# Substitutions in a minibinder against a Rhynchospora DC-UbP/UBTD2 protein

The target was the DC-UbP/UBTD2 N-terminal domain-containing protein from Rhynchospora.

Target sequence: MGCAGSTPSGAEETPKKLRKPKPWKHTEAITVEQLRQMRDEFWDTSPHYGGRKEIWDALKAATEADLSLAQAIIDSAGIIVSNPDLSLCYDALGNKYELPKFVLSEPTNLIRDS

Starting minibinder sequence: SISKAERNRLKKQLARIILRMILSKLLSIKEGQEMLEDVVEPIADLTKESLDELYEKIQKYIAKGFFTKEEIEFIERFFREQRQ

A model of the two together, with the target as the first chain:
């Protein structure tokens, strides 16, 4: 830590400030329950294909948090953010973590209970 | 006065504590957000005059029993050092 190469483009060692994902529309309108099921399946299966469980757990917590808590989580876990919306991240070992739109935000055509 | 470096040291430690509690299922995400607002966000404006107020907020969370011994020791040491 503190090596000559610790100051990459961007000039600071802090991660990029996170931002809200771009709005997106699912191919068909889905319900809140369907979205929850898609998210549960993603988080249950993705760690089997690579990366570290601790980082996957931190990413899940960050996607469920407001930006301020998400930022604190990302900084605390040492996650390297390539895309500020969290769609592409790395850990210190170089493992890649790709998060689909549906875990990052709700689609604009989400069907809510009445 | 309390230096920026010391404020950052406390902020980082409390953020780590909140993350551990969330990952251990001791706090929900919403409870973690509330704790962040209560004990982390005020650190930016921490002064010698507001030390006791922040300490009392942190003690409310310590009283819930979710802090480890090591985490409590860090908090007590930090505030003891700042009061000198």
């Amino acid at each position: 830590m503190g090596c000559a190469g610790s100051t990459p483009s961007g000039a600071e060692e802090t991660p990029k400030k996170l931002r809200k994902p771009k709005p997106w529309k699912h191919t068909e309108a889905i319900t809140v329950e369907q979205l929850r099921q898609m998210r549960d399946e993603f988080w249950d299966t993705s760690p089997h294909y690579g990366g570290r469980k601790e980082i996957w757990d931190a990413l899940k917590a960050a996607t469920e948090a407001d930006l301020s808590l998400a930022q604190a989580i990302i900084d605390s876990a040492g996650i390297i953010v390539s895309n500020p919306d969290l769609s592409l991240c790395y850990d210190a070992l170089g493992n890649k973590y790709e998060l689909p739109k549906f875990v990052l935000s709700e689609p604009t055509n989400l069907i809510r209970d009445s | 006065s309390i230096s920026k470096a010391e404020r950052n040291r406390l902020k980082k430690q409390l953020a780590r504590i909140i993350l551990r509690m969330i990952l251990s299922k001791l706090l929900s995400i919403k409870e973690g957000q509330e704790m962040l607002e209560d004990v982390v966000e005020p650190i930016a404006d921490l002064t010698k005059e507001s030390l006791d107020e922040l300490y009392e907020k942190i003690q409310k969370y310590i009283a819930k029993g979710f802090f480890t011994k090591e985490e409590i020791e860090f908090i007590e040491r930090f505030f003891r050092e700042q009061r000198q």

All structures, and the effects of all sequence changes, were computed predictions rather than measurements.

## 1. L23F+L36K

L23, in the binder's first helix, rested against target D57, while L36, in its second helix, lay against target S68 and L69. L23F+L36K was likely a major setback relative to the starting design. The variant could not be placed confidently on the target. Phenylalanine may have been too bulky, and lysine would have brought a charge beside the target's nonpolar L69, but the two effects were not separated.

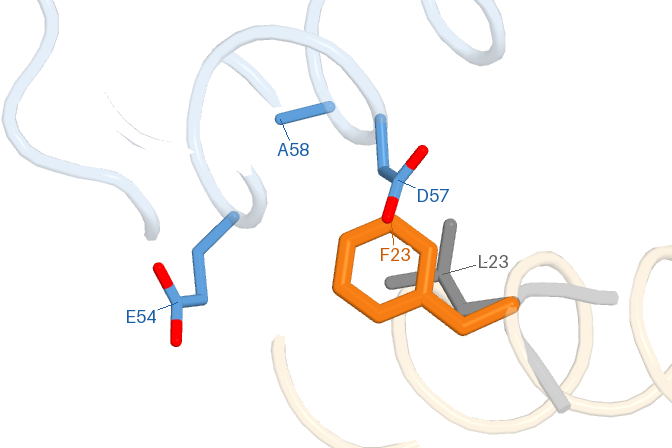
L23F is shown with the old side chain in gray, the new one in orange, and target E54, D57 and A58 in blue. The close-ups each come from a single predicted structure, whose polar contacts are dashed; the text goes by what most predictions agree on, which may be fewer bonds.

## 2. R16N+L19M+L36V

Binder R16 touched target S76, binder L19 sat among target I73, S76 and A77, and binder L36 met target S68 and L69. Set against the running best, this variant was predicted to be a far weaker binder. No reliable binding mode emerged. Methionine and valine kept their positions nonpolar, so either exact shape mattered there or shortening the arginine was costly.

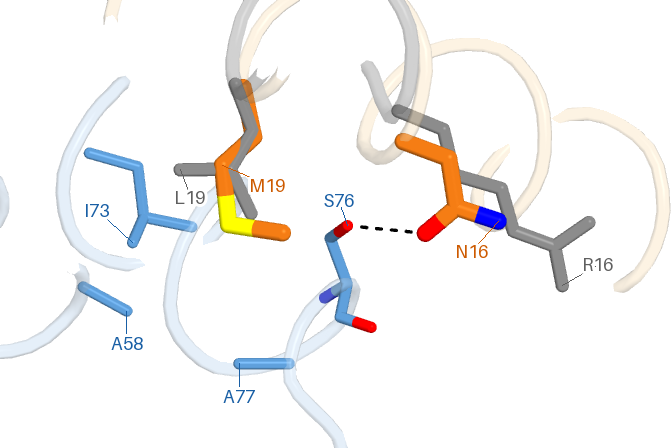
L19M and R16N are shown with target A58, I73, S76 and A77.

## 3. I29K+Q33Y

In the binder's second helix, I29 nestled against target A61, E64 and A65, and Q33 against target D66 and L69. With I29K+Q33Y, the binder was expected to hold the target much less avidly. Its position became uncertain. Although lysine could in principle pair with target E64, it probably made a poor partner for the two alanines, and the tyrosine ring may have crowded the target's loop.

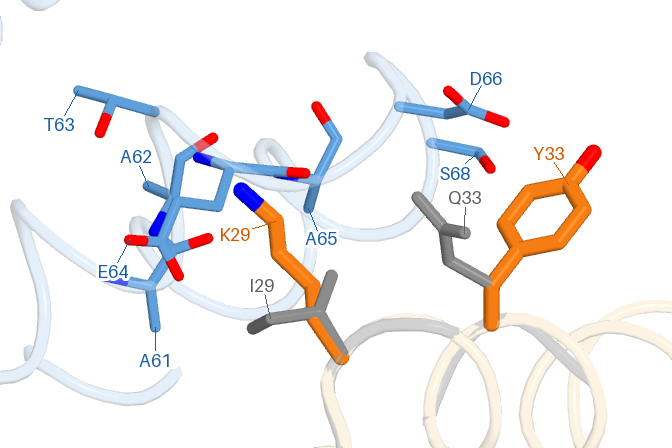
I29K and Q33Y are overlaid on the earlier pose, near target A61, E64, A65 and D66.

## 4. I29A+Q33R

The same two binder residues, which together covered the target's loop at A65 and D66, became alanine and arginine. The modelled interaction lost much of its strength against the running best, and no trustworthy contacts remained to inspect. Alanine presumably gave up most of the isoleucine's packing surface. Any attraction between arginine and target D66 did not rescue the combination.

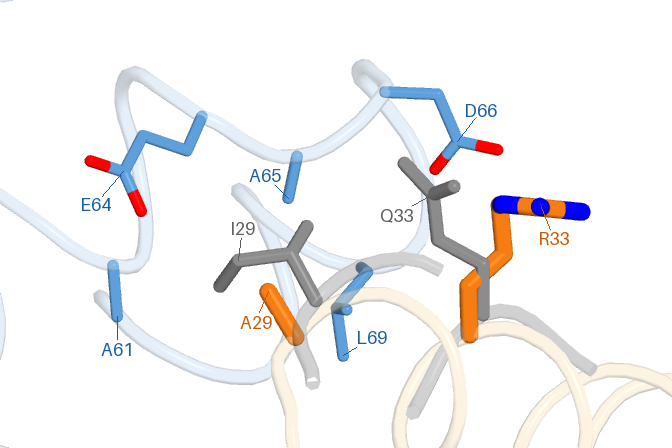
Q33R and I29A appear with target A61, E64, A65, D66 and L69.

## 5. A15Q+V40A

Binder A15 only grazed target A72 and S76, and binder V40 had no consistent contact with the target. A15Q+V40A was likely an improvement, and it became the running best.

The new Q15 packed against target A72 and made a backbone hydrogen bond with target S76, while binder A40 still lacked a lasting contact. Binder L36 now also reached target A72. A closer fit along this target helix was a plausible reason for the gain, though neither substitution was tried alone.

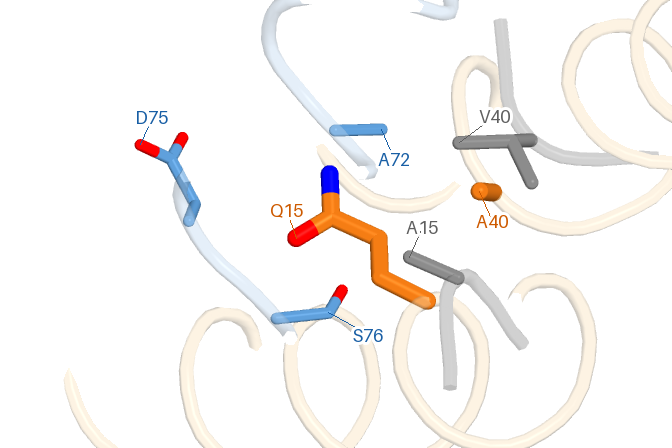
A15Q and V40A are shown with target A72, D75 and S76.

## 6. I18Y+L19Y+L36M

Binder I18 brushed target L69, binder L19 lay on target I73, S76 and A77, and binder L36 covered target S68, L69 and A72. Compared with the new running best, this variant was computed to be a much weaker binder. It found no dependable placement. Two adjacent tyrosines may have been too large to fit between the helices, and the flexible methionine may have added to the loss.

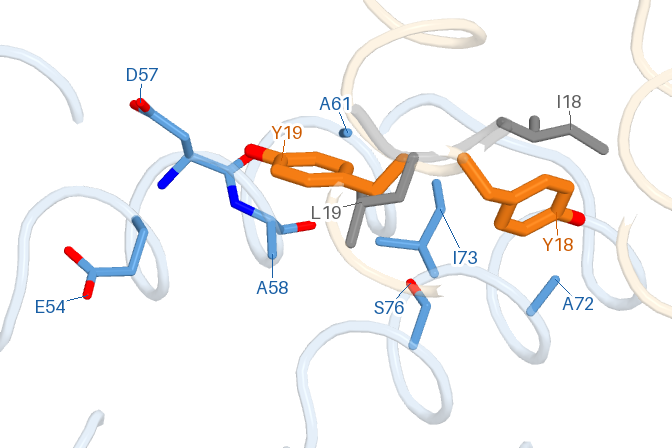
L19Y and I18Y appear among target residues including A58, A61, I73 and S76.

## 7. I22V+L36A

Binder I22 and L36 both leaned on target L69, with the leucine also touching target S68 and A72. With I22V+L36A, the binder was predicted to bind far less avidly. The complex was left poorly defined. Both substitutions removed carbon from around the same target leucine, which suggested that this nonpolar patch needed fuller coverage.

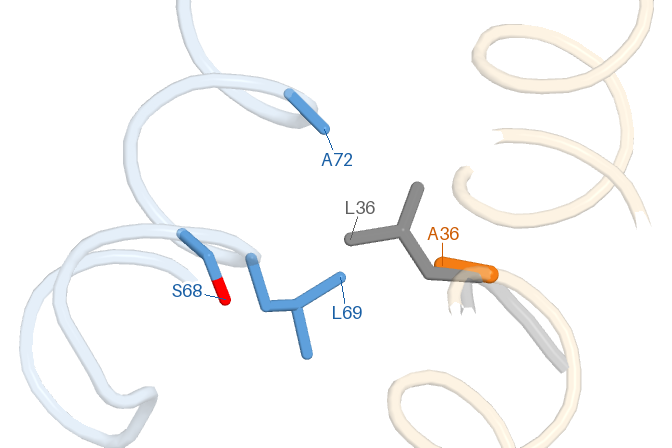
L36A is superimposed on the earlier pose beside target S68, L69 and A72.

## 8. L19N+I29L

Binder L19 contacted target I73, S76 and A77, and binder I29 contacted target A61, E64 and A65. The predicted interaction weakened sharply against the running best, with no convincing arrangement of the two chains. Asparagine would have put a polar amide against a largely nonpolar surface. That could have sufficed, so little could be concluded about the milder exchange of isoleucine for leucine.

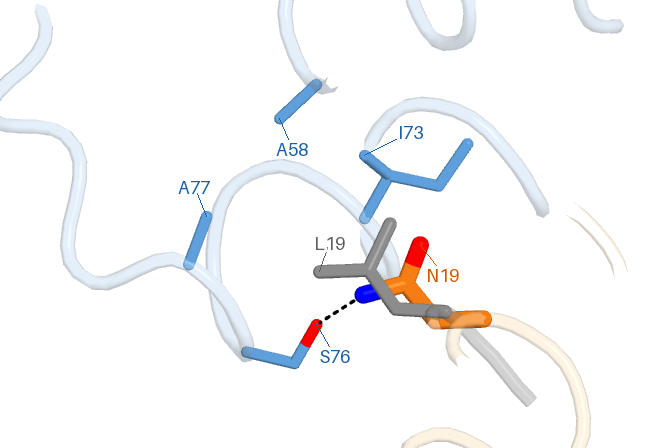
L19N is shown with target A58, I73, S76 and A77.

## 9. L19K+L23E+L36F

Three binder leucines were replaced: L19 on the target's I73 patch, L23 on target D57, and L36 on target S68, L69 and A72. The combination was likely a severe setback. The binder had no credible position on the target. Lysine would have been costly to bury, glutamate may have been repelled by the aspartate, and phenylalanine added bulk.

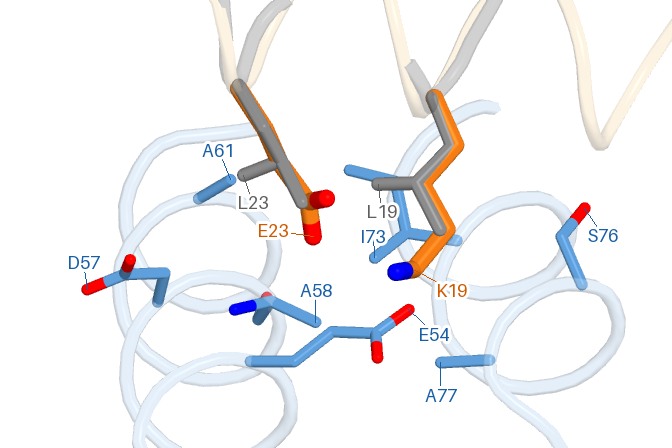
L19K and L23E are laid onto the earlier pose, near target E54, D57, I73 and A77.

## 10. I22L+I43V

Binder I22 packed against target L69, whereas binder I43 made no lasting target contact. Set against the running best, the I22L+I43V variant was predicted to be a stronger binder. Both substitutions were carried forward alongside A15Q+V40A.

The new L22 kept the contact with target L69 and also reached target I73. Leucine has the same size as isoleucine but branches farther from the backbone, which may have let it span both nonpolar side chains. Binder V43 gained no steady contact, although an indirect contribution could not be excluded.

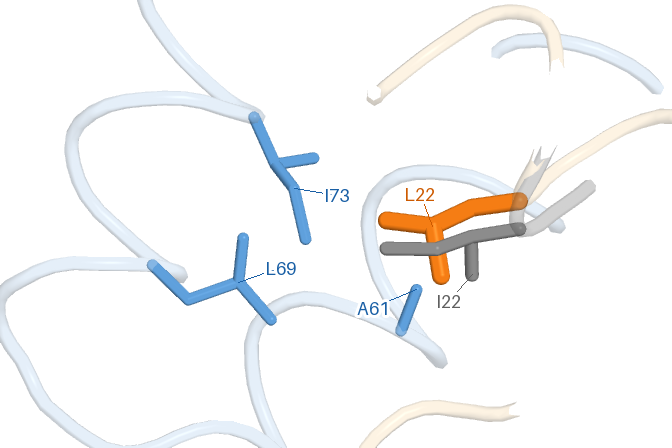
I22L is shown with target A61, L69 and I73.

## 11. L19V+L36P

In the new running best, L19 still lay on target I73, S76 and A77, and L36 on target S68 and L69. With L19V+L36P, the binder was expected to bind much less avidly. Its docking was unresolved. Valine has a shorter reach than leucine, and proline, which lacks a backbone amide hydrogen, may have distorted the second helix.

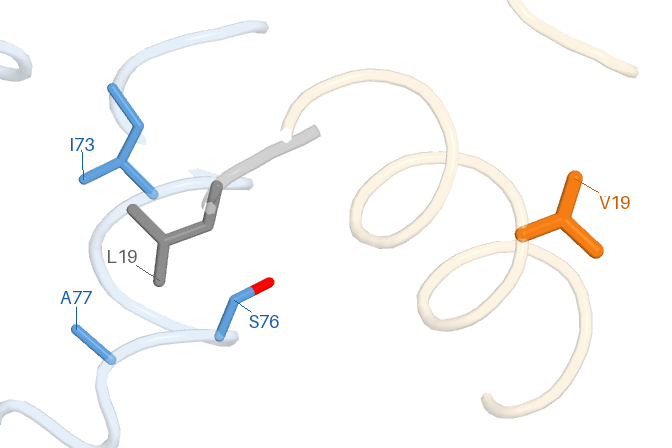
L19V is overlaid on the earlier pose with target I73, S76 and A77.

## 12. I29Q+L36V

Binder I29 met target A61, E64 and A65, while binder L36 met target S68 and L69. The computed interaction lost a great deal of strength against the running best, and no clear complex formed. With one residue made polar and the other shortened, the second helix probably lost nonpolar packing at both positions.

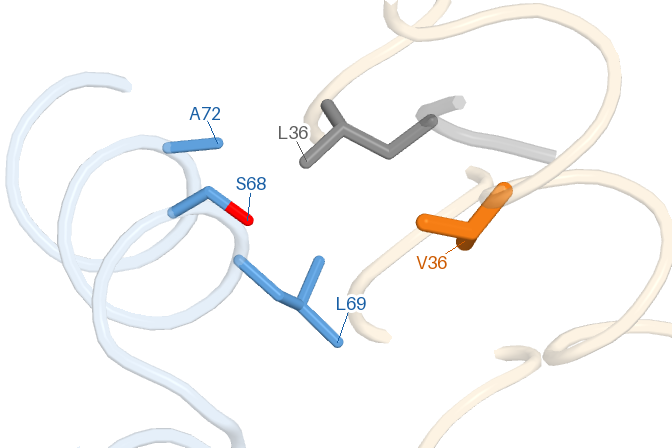
L36V is superimposed on the earlier pose with target S68, L69 and A72.

## 13. L19M+I29E+E41W

Binder L19 occupied the target's I73 patch, binder I29 lay on target A61, E64 and A65, and binder E41 only skimmed target S68. These substitutions were likely a large step backward. The binding geometry could not be trusted. Glutamate beside target E64 was an obvious suspect, although L19M had also been part of the loss in variant 2 and the tryptophan's role was unknown.

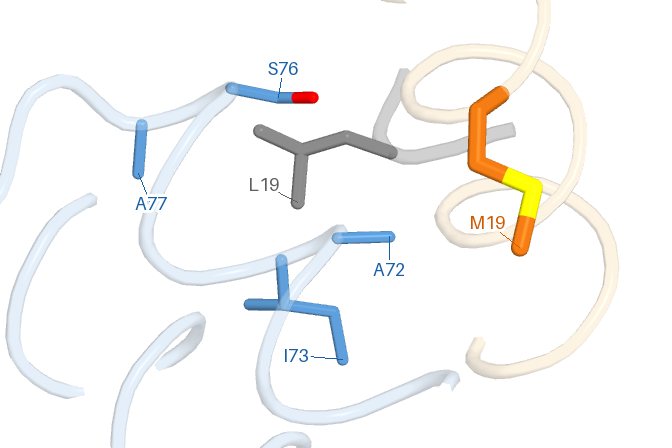
L19M is laid onto the earlier pose beside target A72, I73, S76 and A77.

## 14. L19N+L36I

This pair replaced the binder leucines facing target I73, S76 and A77 and target S68 and L69. Relative to the running best, the variant was modelled as a far weaker binder. It settled into no reliable orientation. L19N had now accompanied two large losses, consistent with a need for nonpolar packing there, though isoleucine's different branching may also have hurt.

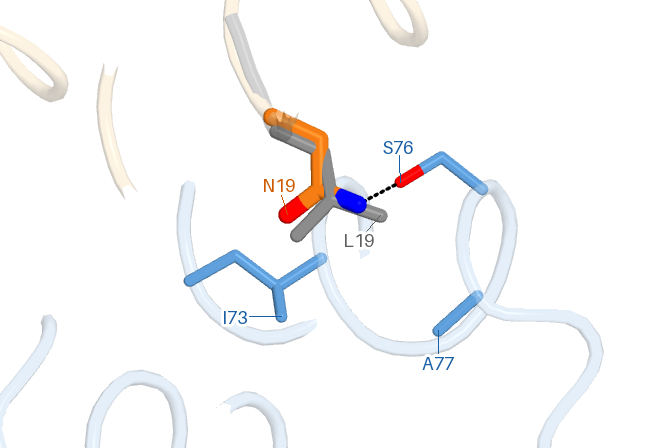
L19N appears with target I73, S76 and A77.

## 15. K4E+I29V+E41Q

Binder K4 had no regular target contact and binder E41 scarcely reached target S68, but binder I29 sat against target A61, E64 and A65. With these substitutions, the binder was predicted to bind far less avidly. Its placement was doubtful. Valine lacks just one of isoleucine's carbons, so either that fit was exacting or the charge changes mattered indirectly. The contacts did not explain so large a loss.

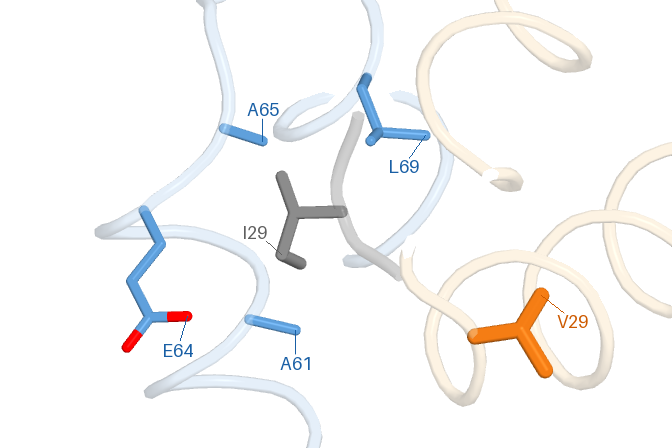
I29V is overlaid on the earlier pose near target A61, E64, A65 and L69.

## 16. L19F+L23F

Binder L19 rested on target I73, S76 and A77, and binder L23 on target D57 and A58. The interaction made by L19F+L23F was computed to fall far below the running best in strength.

Here the contacts could be read: binder F19 touched the same target residues as the leucine had, but binder F23 had no persistent contact. The rings may have kept the first helix from seating closely. Keeping the same neighbours at binder position 19 was not enough to preserve the predicted binding.

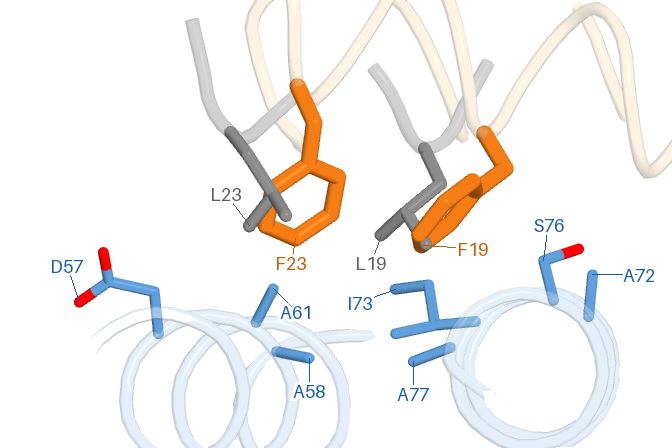
L19F and L23F are shown with target residues including D57, A58, I73, S76 and A77.

## 17. L22E+I29Y+E41L

Binder L22 bridged target L69 and I73, binder I29 met target A61, E64 and A65, and binder E41 lightly touched target S68. This set was likely a major setback. No well-defined interface was obtained. Burying a carboxylate against two nonpolar side chains would have been costly, and tyrosine may have overfilled the isoleucine's site.

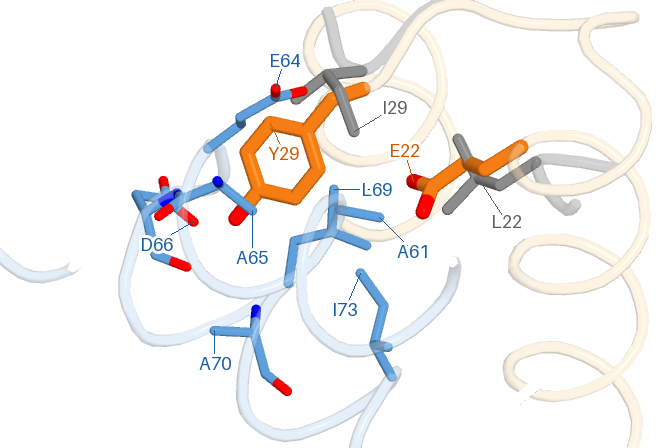
I29Y and L22E are superimposed on the earlier pose near target A61, E64, A65, L69 and I73.

## 18. Q15G+Q33E+E41L

In the running best, Q15 lay against target A72, Q33 lay against target L69, and E41 grazed target S68. Set against that design, the variant was predicted to be a stronger binder, and all three substitutions were kept.

Binder G15 made a backbone hydrogen bond with target S76, and binder R16 gained one too, perhaps because glycine let the helices approach more closely. Binder E33 packed against target D66 and L69 and hydrogen-bonded to the backbone of D66, which may have offset the repulsion between the two acids. Binder L41 remained marginal at target S68. The gain could not be assigned to one substitution, but E41L now seemed an unlikely cause of the loss in variant 17.

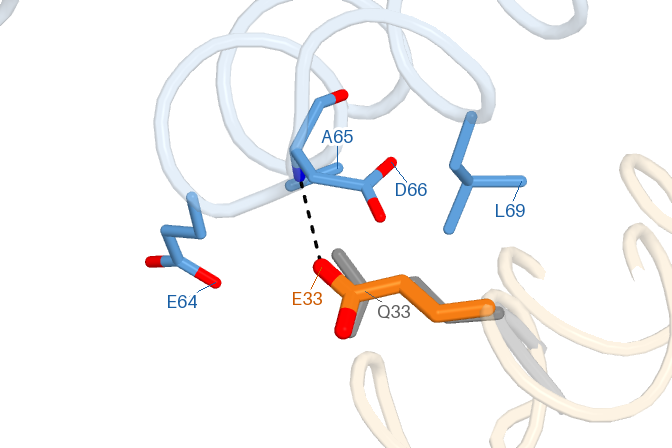
Q33E is shown with target E64, A65, D66 and L69.

## 19. E33Y+L41G

Binder E33 held the hydrogen bond to the backbone of target D66 and packed against target D66 and L69, while binder L41 just brushed target S68. With E33Y+L41G, the binder was expected to bind much less avidly. It could no longer be positioned with confidence. Tyrosine removed the like charge but, as in variant 3, may have fitted the target's loop poorly. Glycine may also have loosened the second helix.

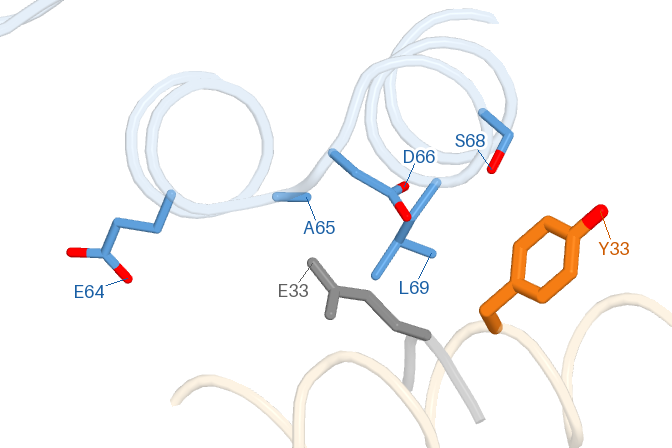
E33Y is shown with target E64, A65, D66, S68 and L69.

## The final design

The overall best was variant 18, which carried A15G+I22L+Q33E+V40A+E41L+I43V relative to the start. It was predicted to bind far better than the starting design, with a confidently modelled interface.

Final sequence: SISKAERNRLKKQLGRIILRMLLSKLLSIKEGEEMLEDVALPVADLTKESLDELYEKIQKYIAKGFFTKEEIEFIERFFREQRQ

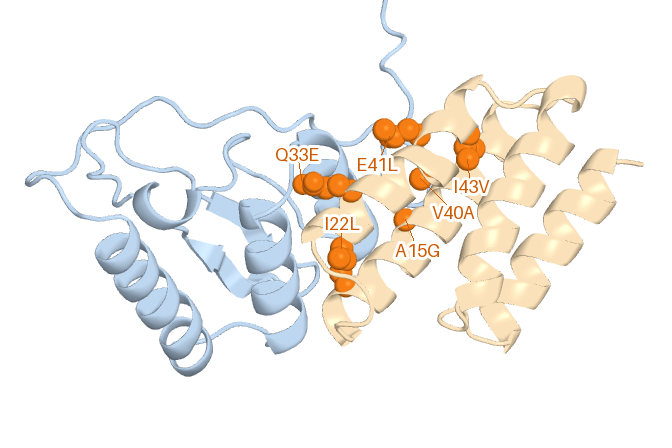
The whole final complex is shown with the target in pale blue, the binder in pale orange, and side chains that differ from the start as orange spheres.

## What this target wants from a binder

The predictions favored medium-sized aliphatic side chains from two binder helices. On the first, L19 lay on target I73, S76 and A77, L22 bridged target L69 and I73, and L23 met target D57. On the second, I29 fitted against target A61, E64 and A65, and L36 covered target S68, L69 and A72. Every variant that altered binder L19, L23, I29 or L36 fared far worse, even with conservative replacements, although none of these changes was made alone.

Around that core, the predictions favored hydrogen bonds involving the backbone: binder G15 and R16 with target S76, and binder E33 with target D66. Both glutamine and glycine at binder position 15 featured in gains, so small size was not a strict requirement. Binder positions 40, 41 and 43 made little or no contact and accepted alanine, leucine and valine, respectively.

The predictions argued against charged, polar, aromatic or shortened side chains in the aliphatic core, against proline within the second helix, and against tyrosine at binder position 33.